# Designing a minibinder against a Helicobacter RCK N-terminal domain-containing protein

The target is an RCK N-terminal domain-containing protein from Helicobacter, or possibly one domain of it.

Target sequence: MLILNHPSIESLNLVFITNKEQIADTLPTDFLILSCGDFSQTLALARFCKENGIPYASQVSSLKEALLLVNLNVRFLLSCTIPLAQNLQKLAETYLFDAKILLCIQEEERIEEVAQYGIDGVIFVA

Starting binder sequence: SSFAARLAELLESLIKNPDAFESAESIRYWINVNSRGETNERVLEIGERLLDAVEEYERSGDEERFRRALQALLAEVRAAQ

Backbone model:
Amino acid sequence: MLILNHPSIESLNLVFITNKEQIADTLPTDFLILSCGDFSQTLALARFCKENGIPYASQVSSLKEALLLVNLNVRFLLSCTIPLAQNLQKLAETYLFDAKILLCIQEEERIEEVAQYGIDGVIFVA
Amino acid sequence: SSFAARLAELLESLIKNPDAFESAESIRYWINVNSRGETNERVLEIGERLLDAVEEYERSGDEERFRRALQALLAEVRAAQ
């Protein structure tokens, strides 16, 4: 199981991106997360990242959003909920996505719970 | 010099976590974009040497050698400002 942004394993600088101008201010060592309030904007940013060879992750709220981003080379699909993460994981295994499914967590005790559901990993967020 | 300051930030970030980059190509792209308009030849040379060090680290996996290169480059870019 992947464990990202844990202080004992690795240090990530999470950068939430809502427009392409913000990307210019980032470092290649930043962990880019596309998190727009409008998925149409997220999709436009994802196309920009794909075209320019910029790796990114994205929060998603549905299987449809995830499927579109997989076609745009998303690296990680982030879910805020276990039910969505489980459904994303089933989809990823059915279609053999290269993208990994991560549950956003705030507390270490959730690691064992997520492992019981067979999710690819977790990412610690504030 | 905007590029020198940006380069120092990248060097500091890599020293903190040497594996926090996708590939040498992502660093090359970043250098190409951020060095546009830079006229200081020393700063431009430091950028190219960083890319060389990243490519060597990808080949060798020698983290200690990479950290030493990063620290030397950081000292040089700070002195060039």

Every structure here is a model, and every effect on binding is computed rather than measured.

## The target's surface around Pro28

The binder's Trp30, on helix 2, hydrogen-bonds to the backbone of target Thr26 and rests against target Leu27 and Pro28. Does the W30Q mutant bind more or less avidly than our baseline, the starting design?

Far less avidly, the prediction says, and no reliable bound arrangement emerges. Glutamine can still donate a hydrogen bond, so the likely loss is the broad ring that covers the leucine and proline.

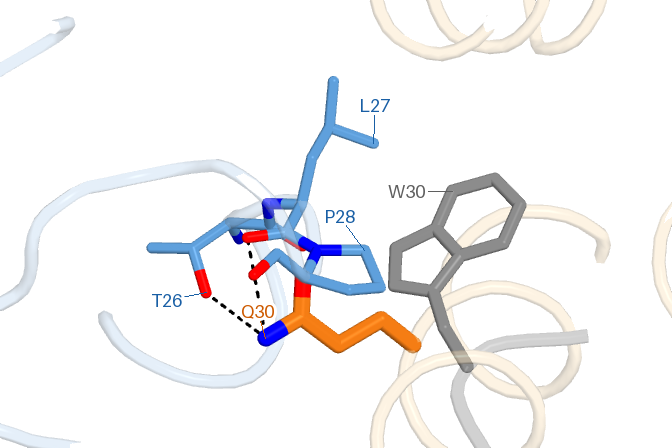
W30Q is shown with the old side chain in gray, the new one in orange, and target Thr26, Leu27 and Pro28 in blue. Only one of the repeated predictions is pictured each time, with dashes for its possible hydrogen bonds; only those that persist from model to model count as bonds in the text.

On helix 1, binder Arg6 hydrogen-bonds to the backbone of target Ala24, Asp25 and Thr26. On helix 2, binder Tyr29 lies against target Asn52 and Ile54. What is your verdict on R6N with Y29S?

The pair is predicted to be detrimental, and the binder's placement becomes uncertain. Both side chains get shorter and may no longer reach their partners, though we cannot divide the blame.

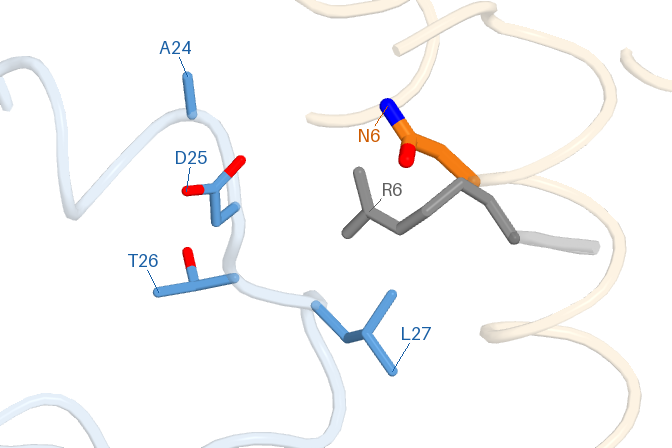
R6N is shown beside target Ala24, Asp25, Thr26 and Leu27.

The next mutant combines R6M, at that same backbone-binding arginine, with A20G, at a binder loop residue touching target Thr29. True or false: it binds about as well as the baseline?

False; modelled binding is far worse, with no convincing fit. Methionine's side chain cannot donate hydrogen bonds, and glycine makes a loop more flexible, so either could contribute.

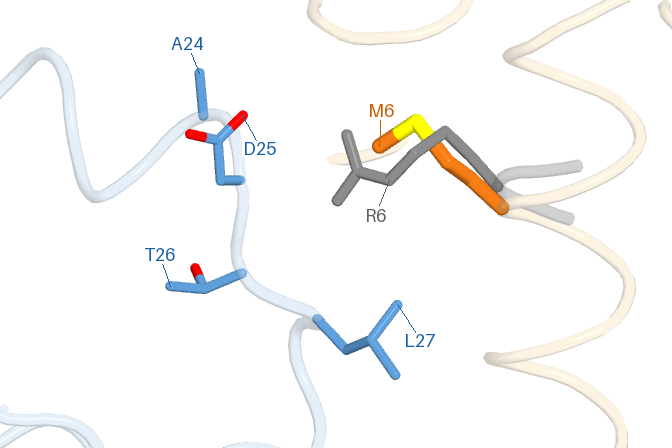
R6M appears with target Ala24, Asp25, Thr26 and Leu27.

Binder Glu9 leans on target Leu27, while binder Ser13 both touches and hydrogen-bonds to target Thr29. Would you expect E9V with S13W to loosen the binder's hold?

Yes, the predicted hold loosens greatly, and the model cannot settle on a complex. Tryptophan may be too large for the serine's place, and valine suits a helix less well than glutamate. This mutant does not separate those effects.

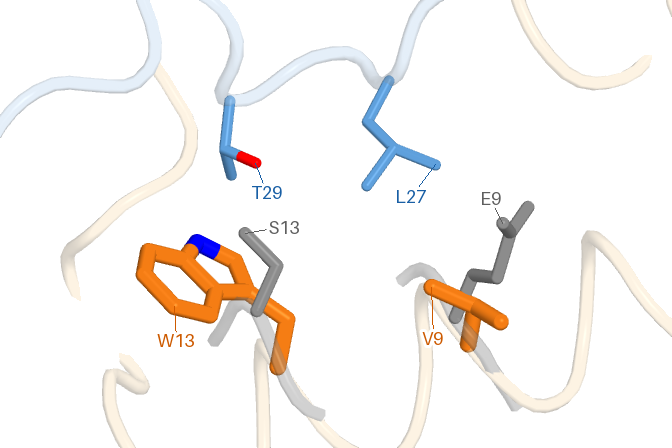
S13W and E9V are drawn with target Leu27 and Thr29.

Now take R6M alone, replacing the arginine that bonds to the target backbone from Ala24 to Thr26. Is it worth synthesizing if we want tighter binding?

No, it is predicted to bind worse, and its position on the target is unclear. Methionine keeps much of arginine's length, which suggests that the charged, hydrogen-bonding tip is what matters. The drop is larger when A20G accompanies it, so the glycine appears to add a cost in that setting.

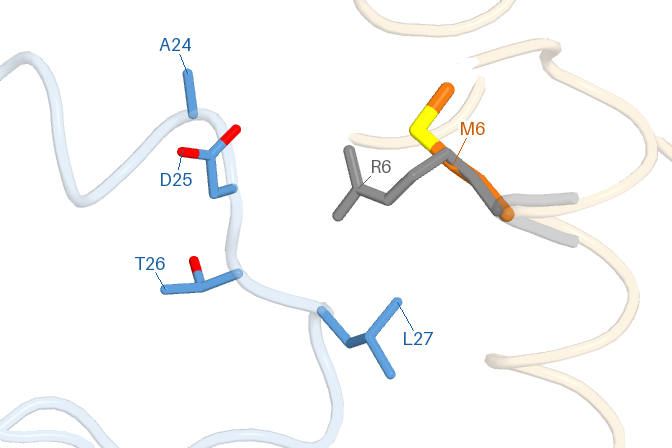
The single mutation R6M is shown near target Ala24, Asp25, Thr26 and Leu27.

Binder Leu10 sits against target Pro28, whereas binder Lys16, also on helix 1, makes no lasting contact with the target. Do L10E and K16L together make binding more or less avid?

Much less avid, by the calculation, which finds no dependable way to seat the binder. Pressing a carboxylate against a nonpolar proline ring is a plausible cause, although K16L cannot be cleared.

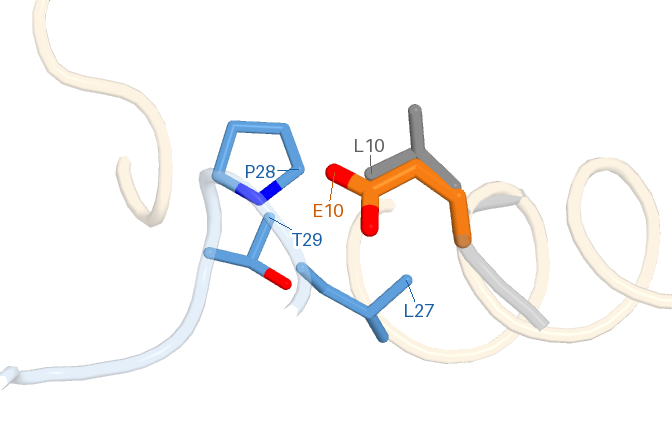
L10E is shown with target Leu27, Pro28 and Thr29, with the mutant superimposed on the baseline's pose.

Asn17, in the binder's loop, hydrogen-bonds to the backbone of target Ser11, and Ile27, on its second helix, touches target Pro28. How would you judge N17H with I27W?

Detrimental, according to the prediction, with no trustworthy geometry to inspect. Tryptophan might crowd the proline, or histidine might miss the backbone bond that asparagine makes.

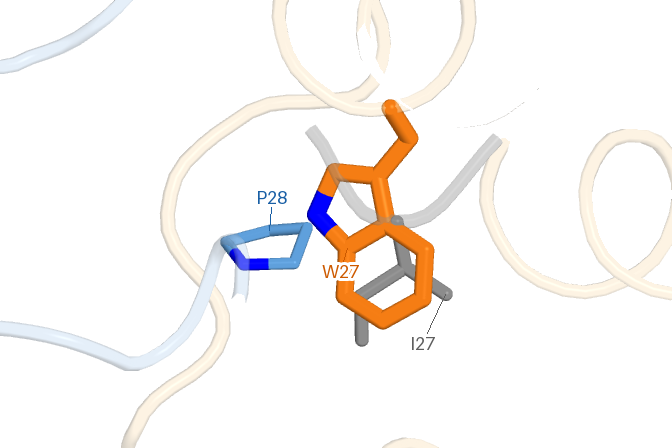
I27W is drawn next to target Pro28.

## The target's Asn52 and Thr29

Return to binder Tyr29, which lies against target Asn52 and Ile54. Suppose I claim that the Y29W mutant and the baseline bind about equally. Is that true?

True, their predicted binding is about the same, and the baseline keeps tyrosine. Tryptophan retains both partners, reaches target Ile23 and Phe48, and adds a hydrogen bond to target Asn52. There seems to be room for a larger ring, but the contacts do not explain why these additions bring no gain.

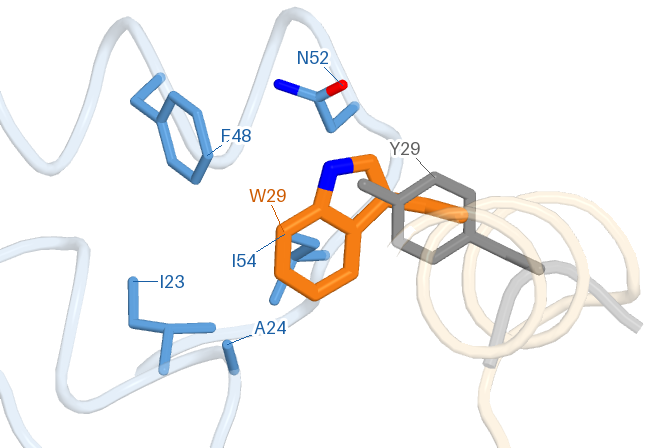
Y29W is shown among target Ile23, Ala24, Phe48, Asn52 and Ile54.

Leu14, on the binder's first helix, presses against target Thr29. Would L14Y weaken the grip?

Yes, the computed grip is weaker, and the binding mode is left unresolved. Tyrosine's long, rigid ring probably fits beside the threonine less well than leucine does.

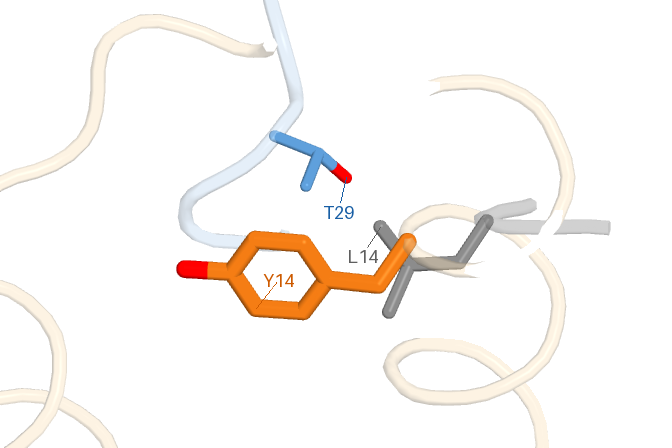
L14Y appears beside target Thr29.

## The binder's loop and its flanking helices

In the binder's loop, Ala20 touches target Thr29, while Glu22 rests on target Pro55 and forms a salt bridge with target Arg75. Is a mutant carrying A20G and E22A worth making for tighter binding?

Yes, it is predicted to bind better, and it becomes the baseline. Gly20 has no steady contact, but Ala22 now sits against target Pro28 and Thr29. Binder Phe21, itself unchanged, gains contacts with target Phe31, Arg75 and Phe76. The loop apparently rearranges, and its new packing may outweigh the lost salt bridge. Neither mutation can take the credit alone.

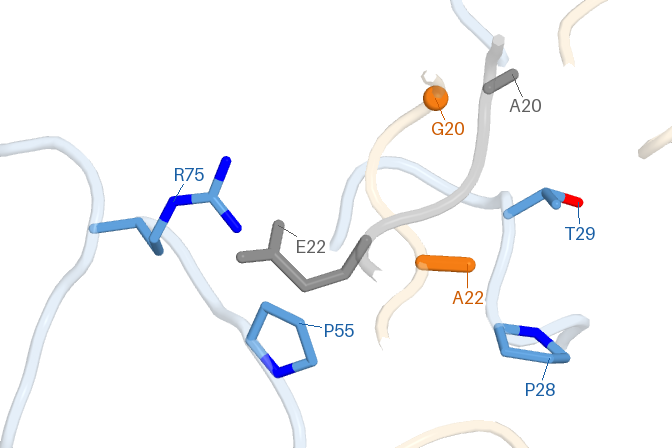
E22A and A20G are shown with target Pro28, Thr29, Pro55 and Arg75.

Binder Ser26, on helix 2, only grazes target Pro28, Gly53, Ile54 and Pro55. Can you tell me whether S26V binds more or less avidly than the new baseline?

Far less avidly, in the prediction. Valine contacts target Pro28 and Gly53, and binder Ala22 picks up target Pro55, but binder Phe21 loses target Phe31, Arg75 and Phe76. Extra bulk in a tight space probably shifts the binder and pulls its phenylalanine away.

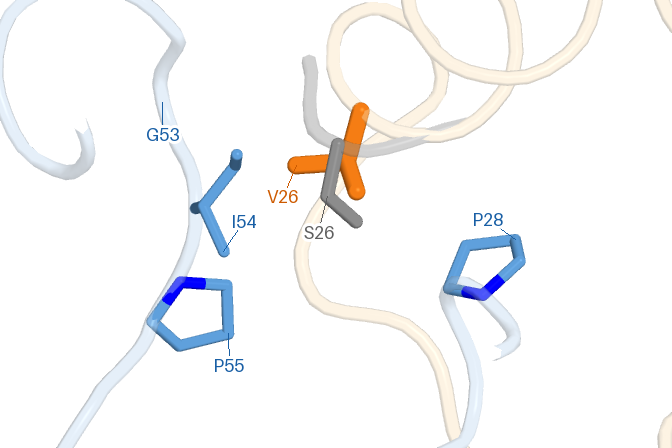
S26V is drawn among target Pro28, Gly53, Ile54 and Pro55.

In this baseline, binder Arg6 hydrogen-bonds to the backbone of target Ala24 and Thr26. What is the verdict on R6M now that the loop has changed?

It is predicted to be strongly detrimental, leaving no well-defined complex. The altered loop does not seem to make up for the arginine's hydrogen bonds.

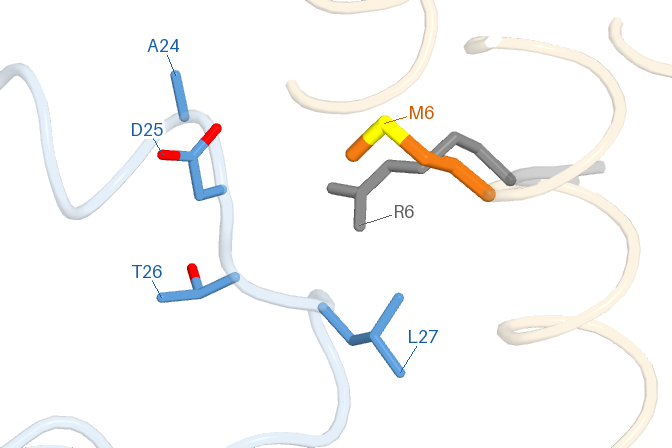
R6M is pictured with target Ala24, Asp25, Thr26 and Leu27.

## The target's Gly53 and its surroundings

Binder Glu25, on helix 2, lies against target Gly53. Is it true or false that E25Q leaves binding about the same?

False; the mutant is predicted to bind worse. Glutamine keeps the contact with target Gly53 and also touches target Asn52, so the contacts do not explain the decline. The negative charge may matter, perhaps by stabilizing the start of the binder's helix.

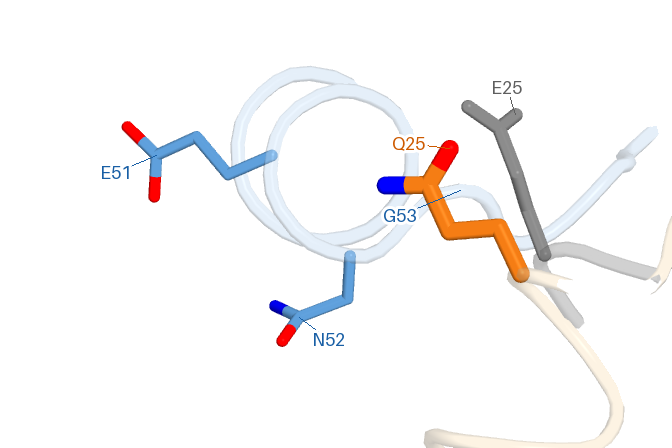
E25Q is shown near target Glu51, Asn52 and Gly53.

Ser23, in the binder's loop, just brushes target Gly53 and Pro55. Would you expect S23N to loosen the hold?

No, the predicted hold becomes much tighter, and S23N joins A20G and E22A in the baseline. Asn23 hydrogen-bonds to the backbone of target Gly53. Binder Glu25 gains a contact with target Asn52, while binder Phe21 gives up target Arg75. Asparagine's longer reach probably allows a backbone bond that serine cannot readily make.

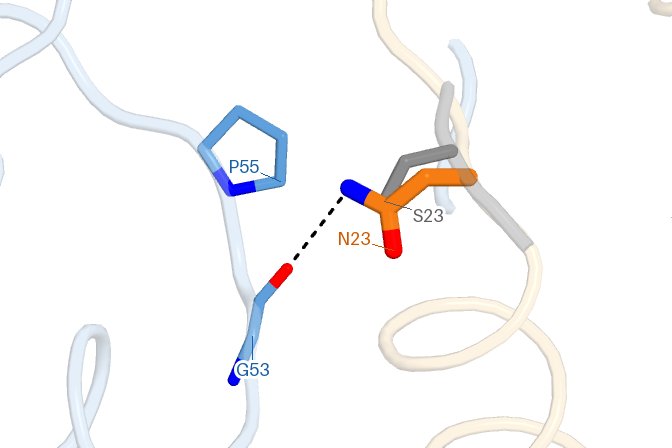
S23N is drawn beside target Gly53 and Pro55.

Binder Leu10 rests on target Pro28, and binder Ser26 now lightly touches target Pro28, Asn52, Gly53, Ile54 and Pro55. Would you synthesize L10W with S26V in search of tighter binding?

Better not, since it is expected to bind far worse and cannot be placed with confidence. Both mutations add bulk near the target's proline, so crowding is plausible. S26V alone is costly in the previous baseline, so we learn little about L10W itself.

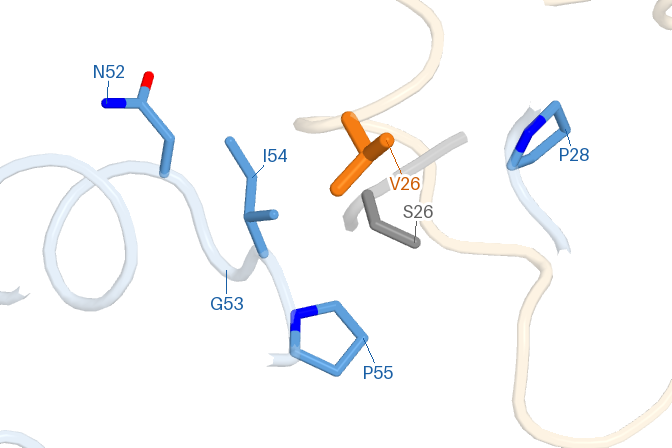
S26V appears with target Pro28, Asn52, Gly53, Ile54 and Pro55.

Consider S13H with S26L, replacing the binder serine that bonds to target Thr29 and the one that skims target Pro28 and Asn52 through Pro55. Is binding more or less avid than the baseline's?

Much less avid, as modelled, and no clear bound structure results. Histidine may disrupt the threonine bond, and leucine may not fit where serine does. Both readings agree with the earlier mutants at these positions, but neither is isolated here.

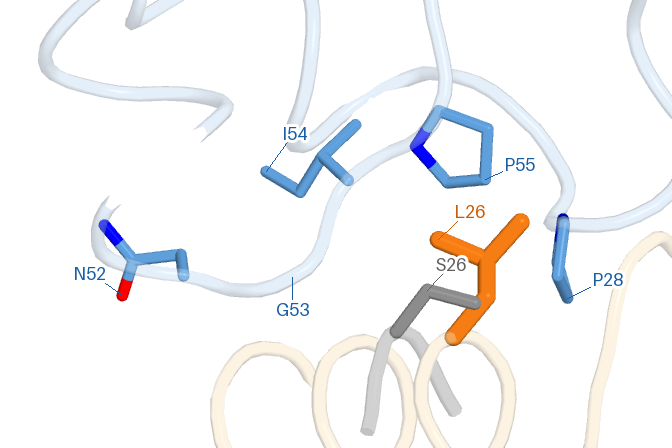
S26L is shown among target Pro28, Asn52, Gly53, Ile54 and Pro55.

## What this target wants from a binder

The best design carries A20G, E22A and S23N. It is predicted to bind far better than the starting design, and its interface is modelled with confidence.

Final binder sequence: SSFAARLAELLESLIKNPDGFANAESIRYWINVNSRGETNERVLEIGERLLDAVEEYERSGDEERFRRALQALLAEVRAAQ

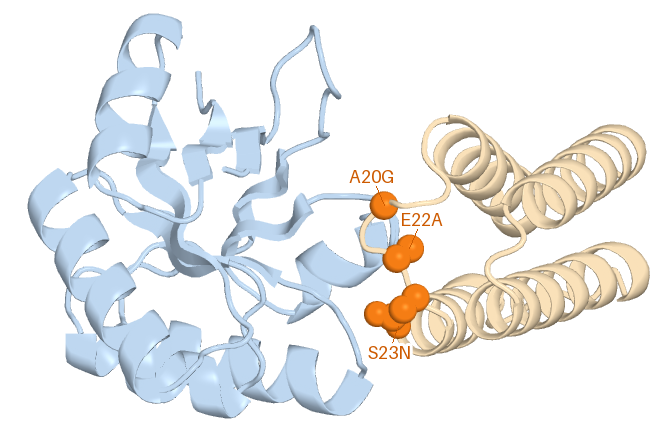
The whole final complex shows the target in pale blue and the binder in pale orange, with A20G, E22A and S23N as orange spheres.

The predictions favor a binder that wraps the target's loop from Thr26 to Thr29. Binder Leu10, Ala22, Ile27 and Trp30 give target Pro28 nonpolar surroundings, while binder Glu9 meets target Leu27, and binder Ser13 and Leu14 meet target Thr29. They also favor side chains that hydrogen-bond to the target's backbone: arginine at binder position 6, asparagine at 23 and tryptophan at 30.

In the binder's loop, the preferred pairing is Gly20 with Ala22, with Phe21 lying against target Leu12, Phe31 and Phe76 in the final model. On the binder's second helix, glutamate is favored over glutamine at 25, a small serine suits 26, and either tyrosine or tryptophan serves at 29.

The predictions argue against removing the binder's Arg6 or Trp30, enlarging its Ser26, or putting tyrosine at position 14. Charge at binder position 10 and bulky rings at 10, 13 or 27 also look unfavorable, although that evidence comes only from paired mutations.